# Reshaping a nanobody against a RelE/ParE family toxin

The surface this nanobody covers combines beta strands with a neighbouring helix, and is largely hydrophobic with charged residues at its rim. It belongs to the target, a type II toxin-antitoxin system RelE/ParE family toxin from Alphaproteobacteria. Every structure and binding outcome here is computed, and none is measured.

Target: MAFIDFIARNPMSGDEIPGTGGLRKLRWGVDGKGKRGGARVIYYYYDSAAPIYLLTVYGKSEKADMTPDERKAMSALVTVLKQHIRKKRSKP

Starting nanobody: QVQLQESGGGLVQPGGSLRLSCAASGTIIRRSAMGWYRQAPGKERELVASILANDPPNYAESVEGRFTISRDNVKNTLYLQMNSLKPEDTAMYYCRDIHRGSWGQGTQVTVSS

Residues are numbered sequentially along each chain, not by an antibody scheme. Each variant changes the nanobody and is compared with the parent sequence, the best design up to that point.

1. What do S32F and L52F do? In CDR1, S32 only grazes target L55 and T56, while L52 in CDR2 rests against target Y53 and L55. The variant is predicted to bind worse, and the parent sequence stays. No reliable binding pose emerges. Either ring might crowd the target's strand, but their effects cannot be separated.

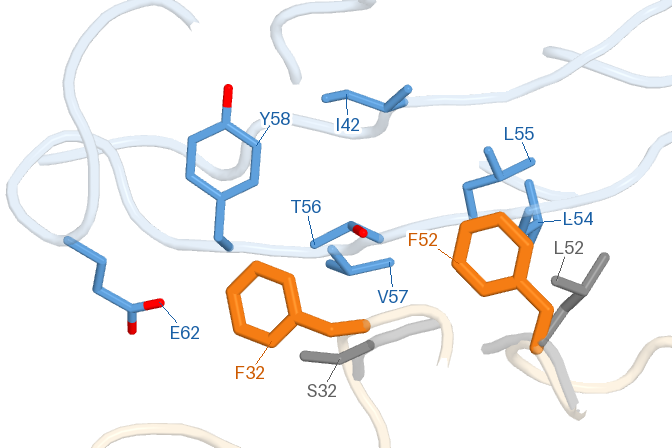
S32F and L52F laid onto the parent's pose near target L55 and T56, with old side chains gray, new ones orange and target residues blue. The close-ups each come from a single predicted structure, whose polar contacts are dashed; some don't hold up in repeat predictions, and the text doesn't count them.

2. How does L52F fare alongside R31E? Besides replacing the same leucine, this alters a CDR1 residue that touches target V57 and shares a backbone hydrogen bond with it. The predicted effect is negative, again without a trustworthy pose. L52F is common to both variants and so a suspect, though it is never tested alone.

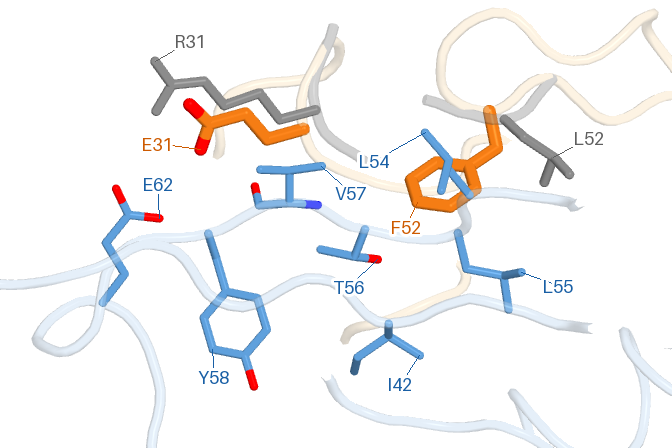
R31E and L52F on the parent's pose, near target L55, V57 and E62.

3. What about L52K with N58T? L52 lies on target Y53 and L55, and N58, also in CDR2, touches and hydrogen-bonds to target H84. This pair is predicted to bind more weakly, and its placement is uncertain. Putting a charge on a hydrophobic patch and disturbing the H84 bond are both plausible costs.

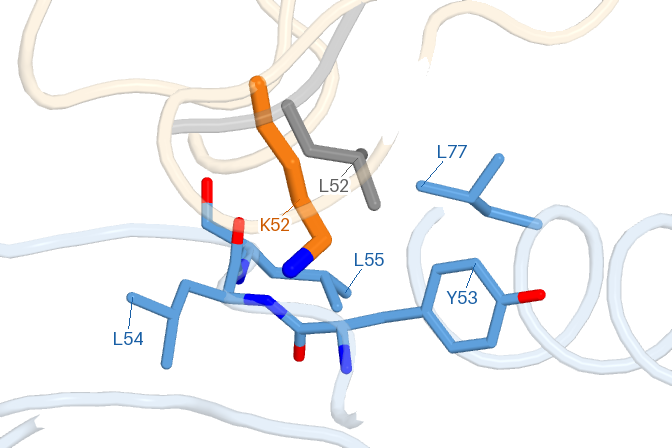
L52K on the parent's pose, beside target Y53, L55 and L77.

4. How do S32G and R100Y affect binding? S32 brushes target L55 and T56, and R100 in CDR3 forms a salt bridge with target E62. Predicted binding is about the same, so the parent sequence is kept. G32 skims target L55 and Y100 leans on target K63. Nanobody R31 takes over the E62 bridge and framework Y37 reaches target A73, perhaps offsetting lost backbone bonds to target V57 and L54.

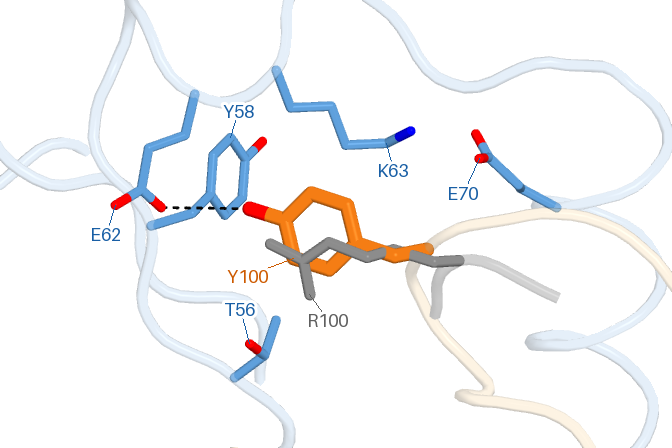
R100Y near target Y58, E62 and K63.

5. What happens with two tryptophans, A33W and N54W? A33 in CDR1 touches target L55 and pairs with its backbone. N54 in CDR2 contacts target L54 and hydrogen-bonds to the backbone of target I52. The variant is predicted to bind worse, with no convincing pose. Both sites hug the strand, where such a large ring may not fit.

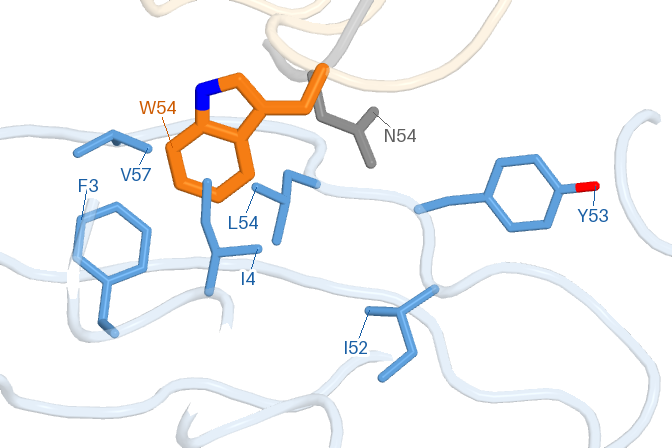
N54W on the parent's pose, near target I52, Y53 and L54.

6. And N54R with R100N? These replace the asparagine bonded to target I52 and the arginine paired with target E62. The predicted effect is roughly neutral, and neither change is carried forward. R54 touches target I4 and L54 and bonds to the L54 backbone, while N100 makes only glancing contacts. Nanobody R31 again picks up E62, which suggests that R100 is replaceable when another arginine can step in.

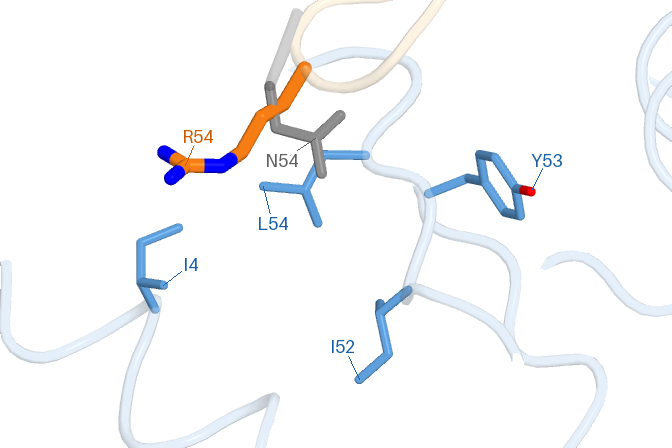
R54, from N54R, beside target I4, I52 and L54.

7. Where do I98R and R100I lead? I98 in CDR3 sits against A73, M74 and L77 of the target helix, and R100 bridges to target E62. The variant is predicted to bind more weakly and cannot be placed reliably. Since other changes at position 100 were tolerated, the likelier cause is an arginine on that nonpolar helix face.

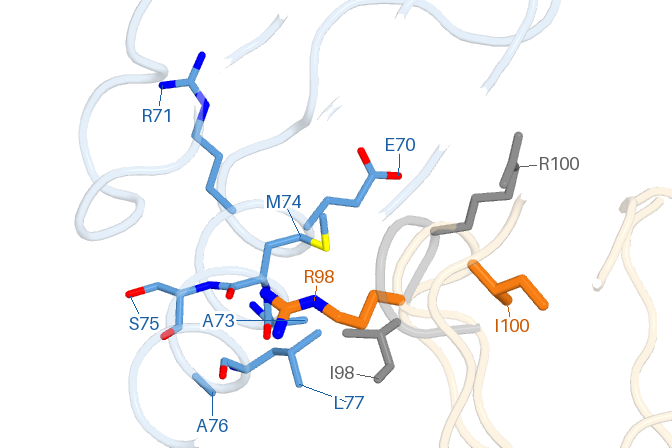
I98R and R100I on the parent's pose, near target A73, M74 and L77.

8. What comes of A33L with I98D? The alanine lies against target L55, and the isoleucine against target A73, M74 and L77. The predicted effect is negative, and no dependable pose is found. Aspartate is costly to bury, so charge at position 98 may again be responsible, although this pair cannot establish that.

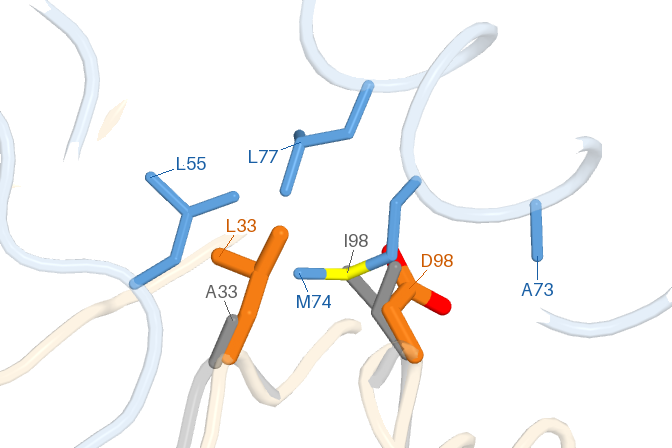
A33L and I98D on the parent's pose, near target L55, M74 and L77.

9. How does CDR1 respond to R31G and S32E? R31 pairs with the backbone of target V57, and S32 lightly touches target L55 and T56. This variant is predicted to bind worse. Without a credible pose, contacts cannot explain why, but glycine may loosen the loop, and glutamate brings charge close to the strand.

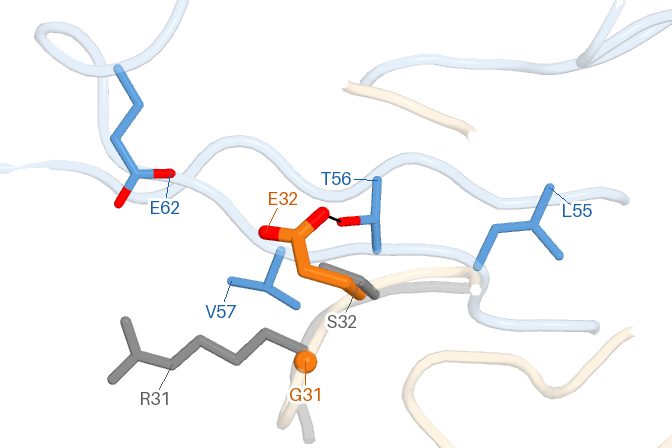
R31G and S32E near target L55, T56, V57 and E62.

10. What do N54D and P56T do to CDR2? N54 contacts target L54 and the I52 backbone, while P56 rests on target Y53. The variant is predicted to bind far more tightly and becomes the parent sequence. D54 hydrogen-bonds to the backbone of target L54 through both its main chain and side chain, and T56 keeps the Y53 contact. Nanobody A53 and R31 add hydrogen bonds to target L55 and T56, respectively. Together the changes probably let the loop pair more closely with the strand.

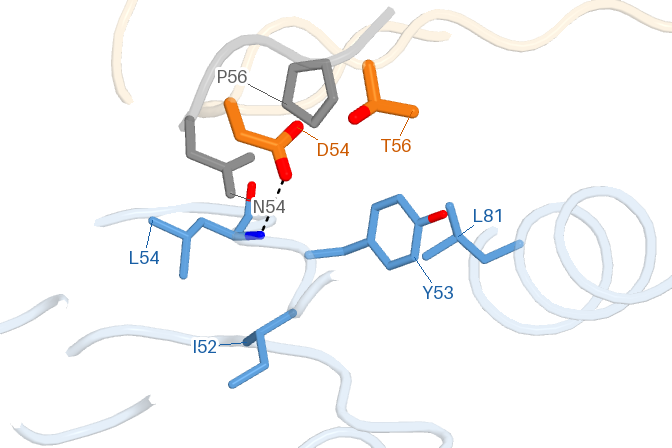
N54D and P56T beside target I52, Y53 and L54.

11. What about two leucines, A33L and N58L? In the current parent, A33 has a backbone bond to target L55, and N58 touches target V80. The predicted effect is positive, and both changes are carried forward. L33 reaches target L55, M74 and L77, while L58 meets target L77, L81 and H84. Framework E64 also gains a salt bridge to target K87. The leucines likely fill hydrophobic space along the helix. A33L is evidently tolerated here, which points toward I98D as the problem in variant 8, albeit in a different parent.

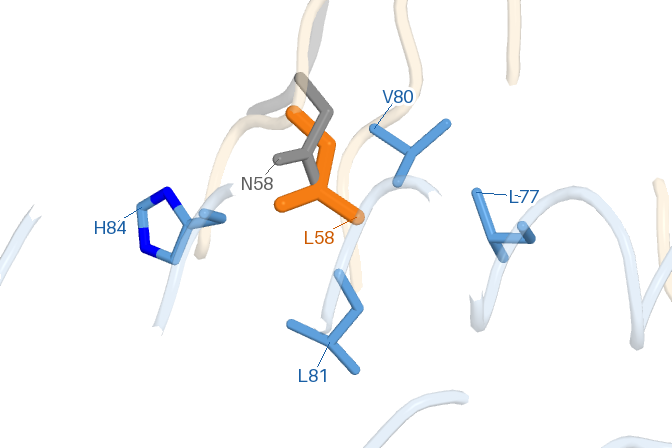
N58L among target L77, V80, L81 and H84.

12. How do L58M and Y59H compare? L58 nestles against target L77, L81 and H84, whereas its neighbour Y59 just brushes target V80. The variant is predicted to bind much worse and is set aside. M58 contacts target V80 and L81, H59 has no lasting contact, and the bridge to target K87 disappears. Leucine's branched shape may matter as well as its hydrophobicity, though Y59H could share the blame.

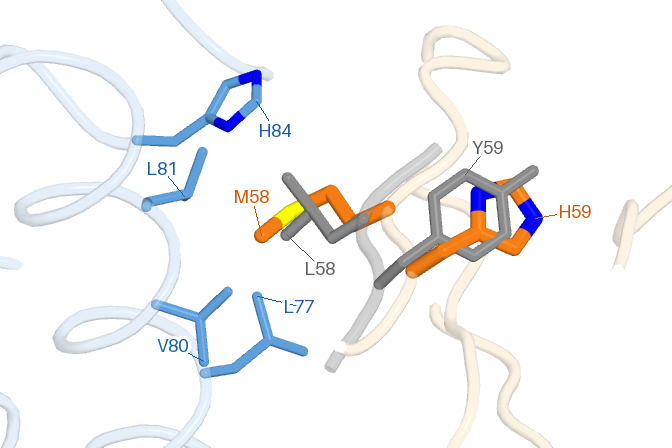
L58M and Y59H near target L77, V80, L81 and H84.

13. What follows from S50V and L58S? S50 in CDR2 grazes target L77, and L58 covers target L77, L81 and H84. The predicted effect is strongly negative. V50 makes firmer contact with L77, but S58 only skims target V80 and H84, and nanobody H99 loses target M74. Serine is probably too small and polar to cover the helix as leucine does.

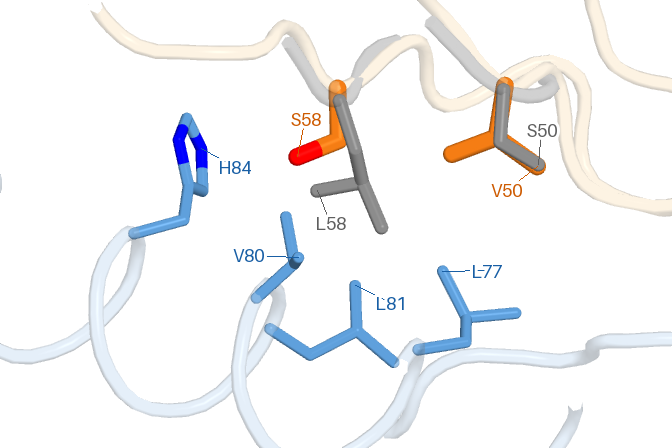
S50V and L58S near target L77, V80 and H84.

14. What do R31T and A53W bring? R31 hydrogen-bonds to target T56 and V57. A53 in CDR2 pairs with the backbone of target L54 and L55 and touches target T56. This variant is predicted to bind better and becomes the parent sequence. T31 keeps the T56 bond and rests against V57. W53 preserves the backbone pairing while spreading over target V41, L54, T56 and V57. That extra buried surface is a likely contributor, though neither change is tested alone.

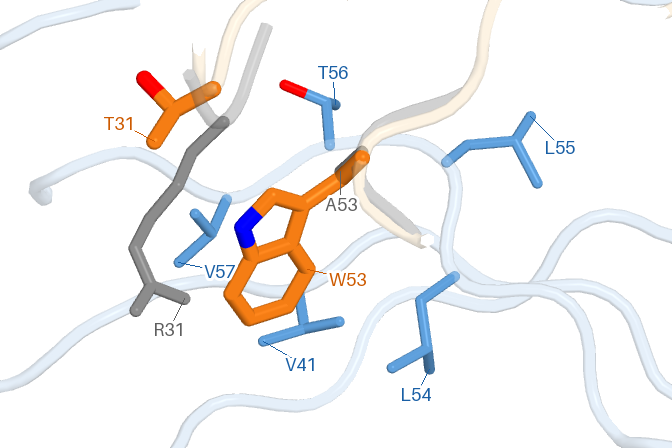
R31T and A53W beside target V41, L54, T56 and V57.

15. How do T56K and L58Q play out? Nanobody T56 touches target Y53 and H84, and L58 lies on target L77, L81 and H84. The pair is predicted to bind more weakly, so the parent sequence stands. K56 contacts target P51 and Y53 and bonds to the I52 backbone, while Q58 meets target L77, V80 and L81. Neither retains H84, and the bridge to target K87 is lost, suggesting a looser hold on that end of the helix.

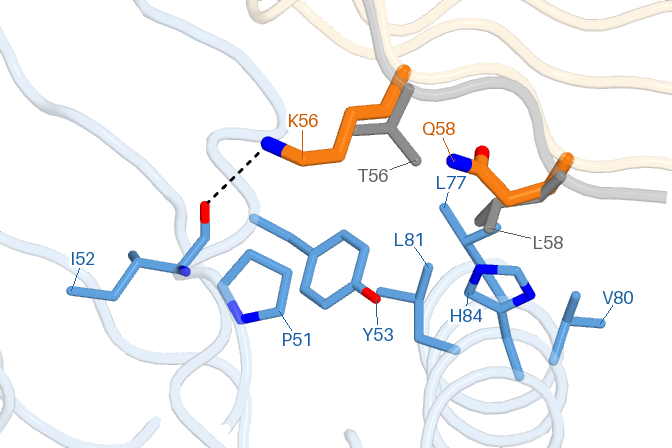
T56K and L58Q near target P51, Y53, L81 and H84.

16. What is the effect of L33R with Y59F? L33 spans target L55, M74 and L77, and Y59 makes slight contact with target V80. The variant is predicted to bind far worse. F59 grazes V80 much as before, but R33 keeps only L77, and nanobody T31 and L52 lose strand contacts. A long, charged side chain probably disrupts the hydrophobic junction of strand and helix.

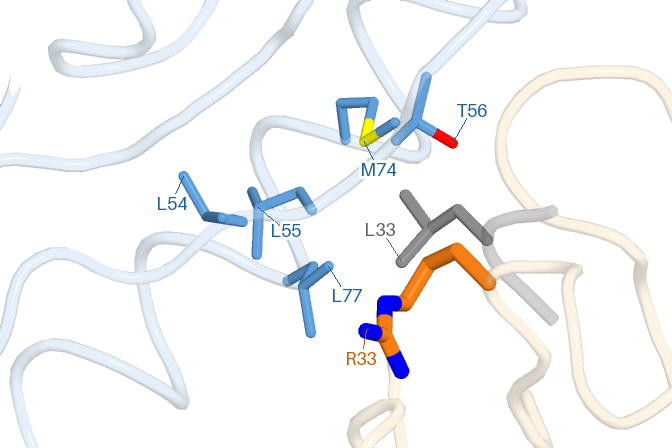
L33R near target L55, M74 and L77.

17. What about L58R with R96H? L58 sits on target L77, L81 and H84, while R96 in CDR3 forms a salt bridge with target D69. The predicted effect is sharply negative, and no reliable pose remains. The pair puts charge on a nonpolar patch and probably gives up that bridge, and either could account for the decline.

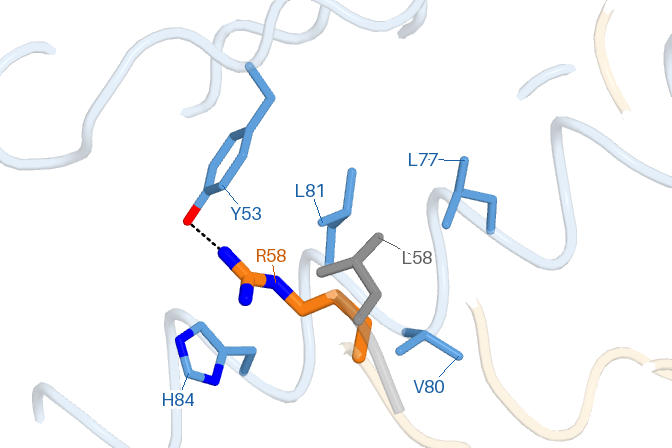
L58R near target L77, V80, L81 and H84.

The best design overall is variant 14, which carries R31T, A33L, A53W, N54D, P56T and N58L. It is predicted to bind far better than the starting nanobody, with a confidently modelled interface.

Final nanobody: QVQLQESGGGLVQPGGSLRLSCAASGTIIRTSLMGWYRQAPGKERELVASILWDDTPLYAESVEGRFTISRDNVKNTLYLQMNSLKPEDTAMYYCRDIHRGSWGQGTQVTVSS

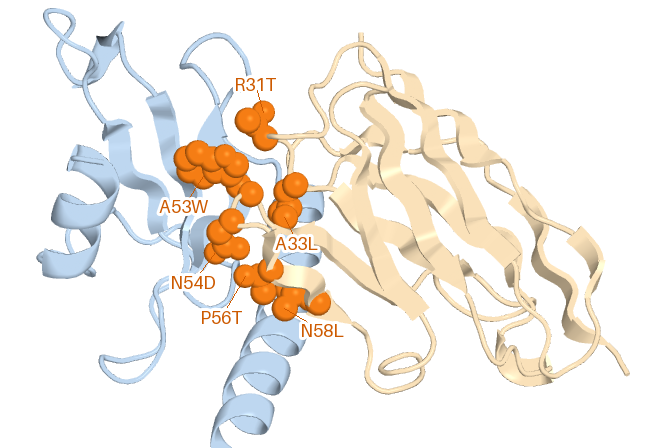
The final complex, with the target pale blue, the nanobody pale orange and side chains that differ from the start as orange spheres.

So what does this target want? The predictions favor a binder that hydrogen-bonds along the strand from target L54 to T56, here through nanobody T31, W53 and D54. Around those bonds they favor hydrophobic cover: tryptophan at 53 over target V41 and V57, leucine at 52 and threonine at 56 against target Y53, and leucines at 33, 47 and 58 along the target helix. Nanobody H99 spans target I42, Y58, K63, M66 and M74. Salt bridges suit the rim, where nanobody E64, R96 and R100 meet target K87, D69 and E62.

The predictions disfavor charge at nanobody positions 33, 52, 58 and 98, tryptophan at 33 or 54, and phenylalanine at 52. Every variant that replaces L58 is also predicted to bind worse. Because the changes all come in pairs, these preferences for single positions remain inferences.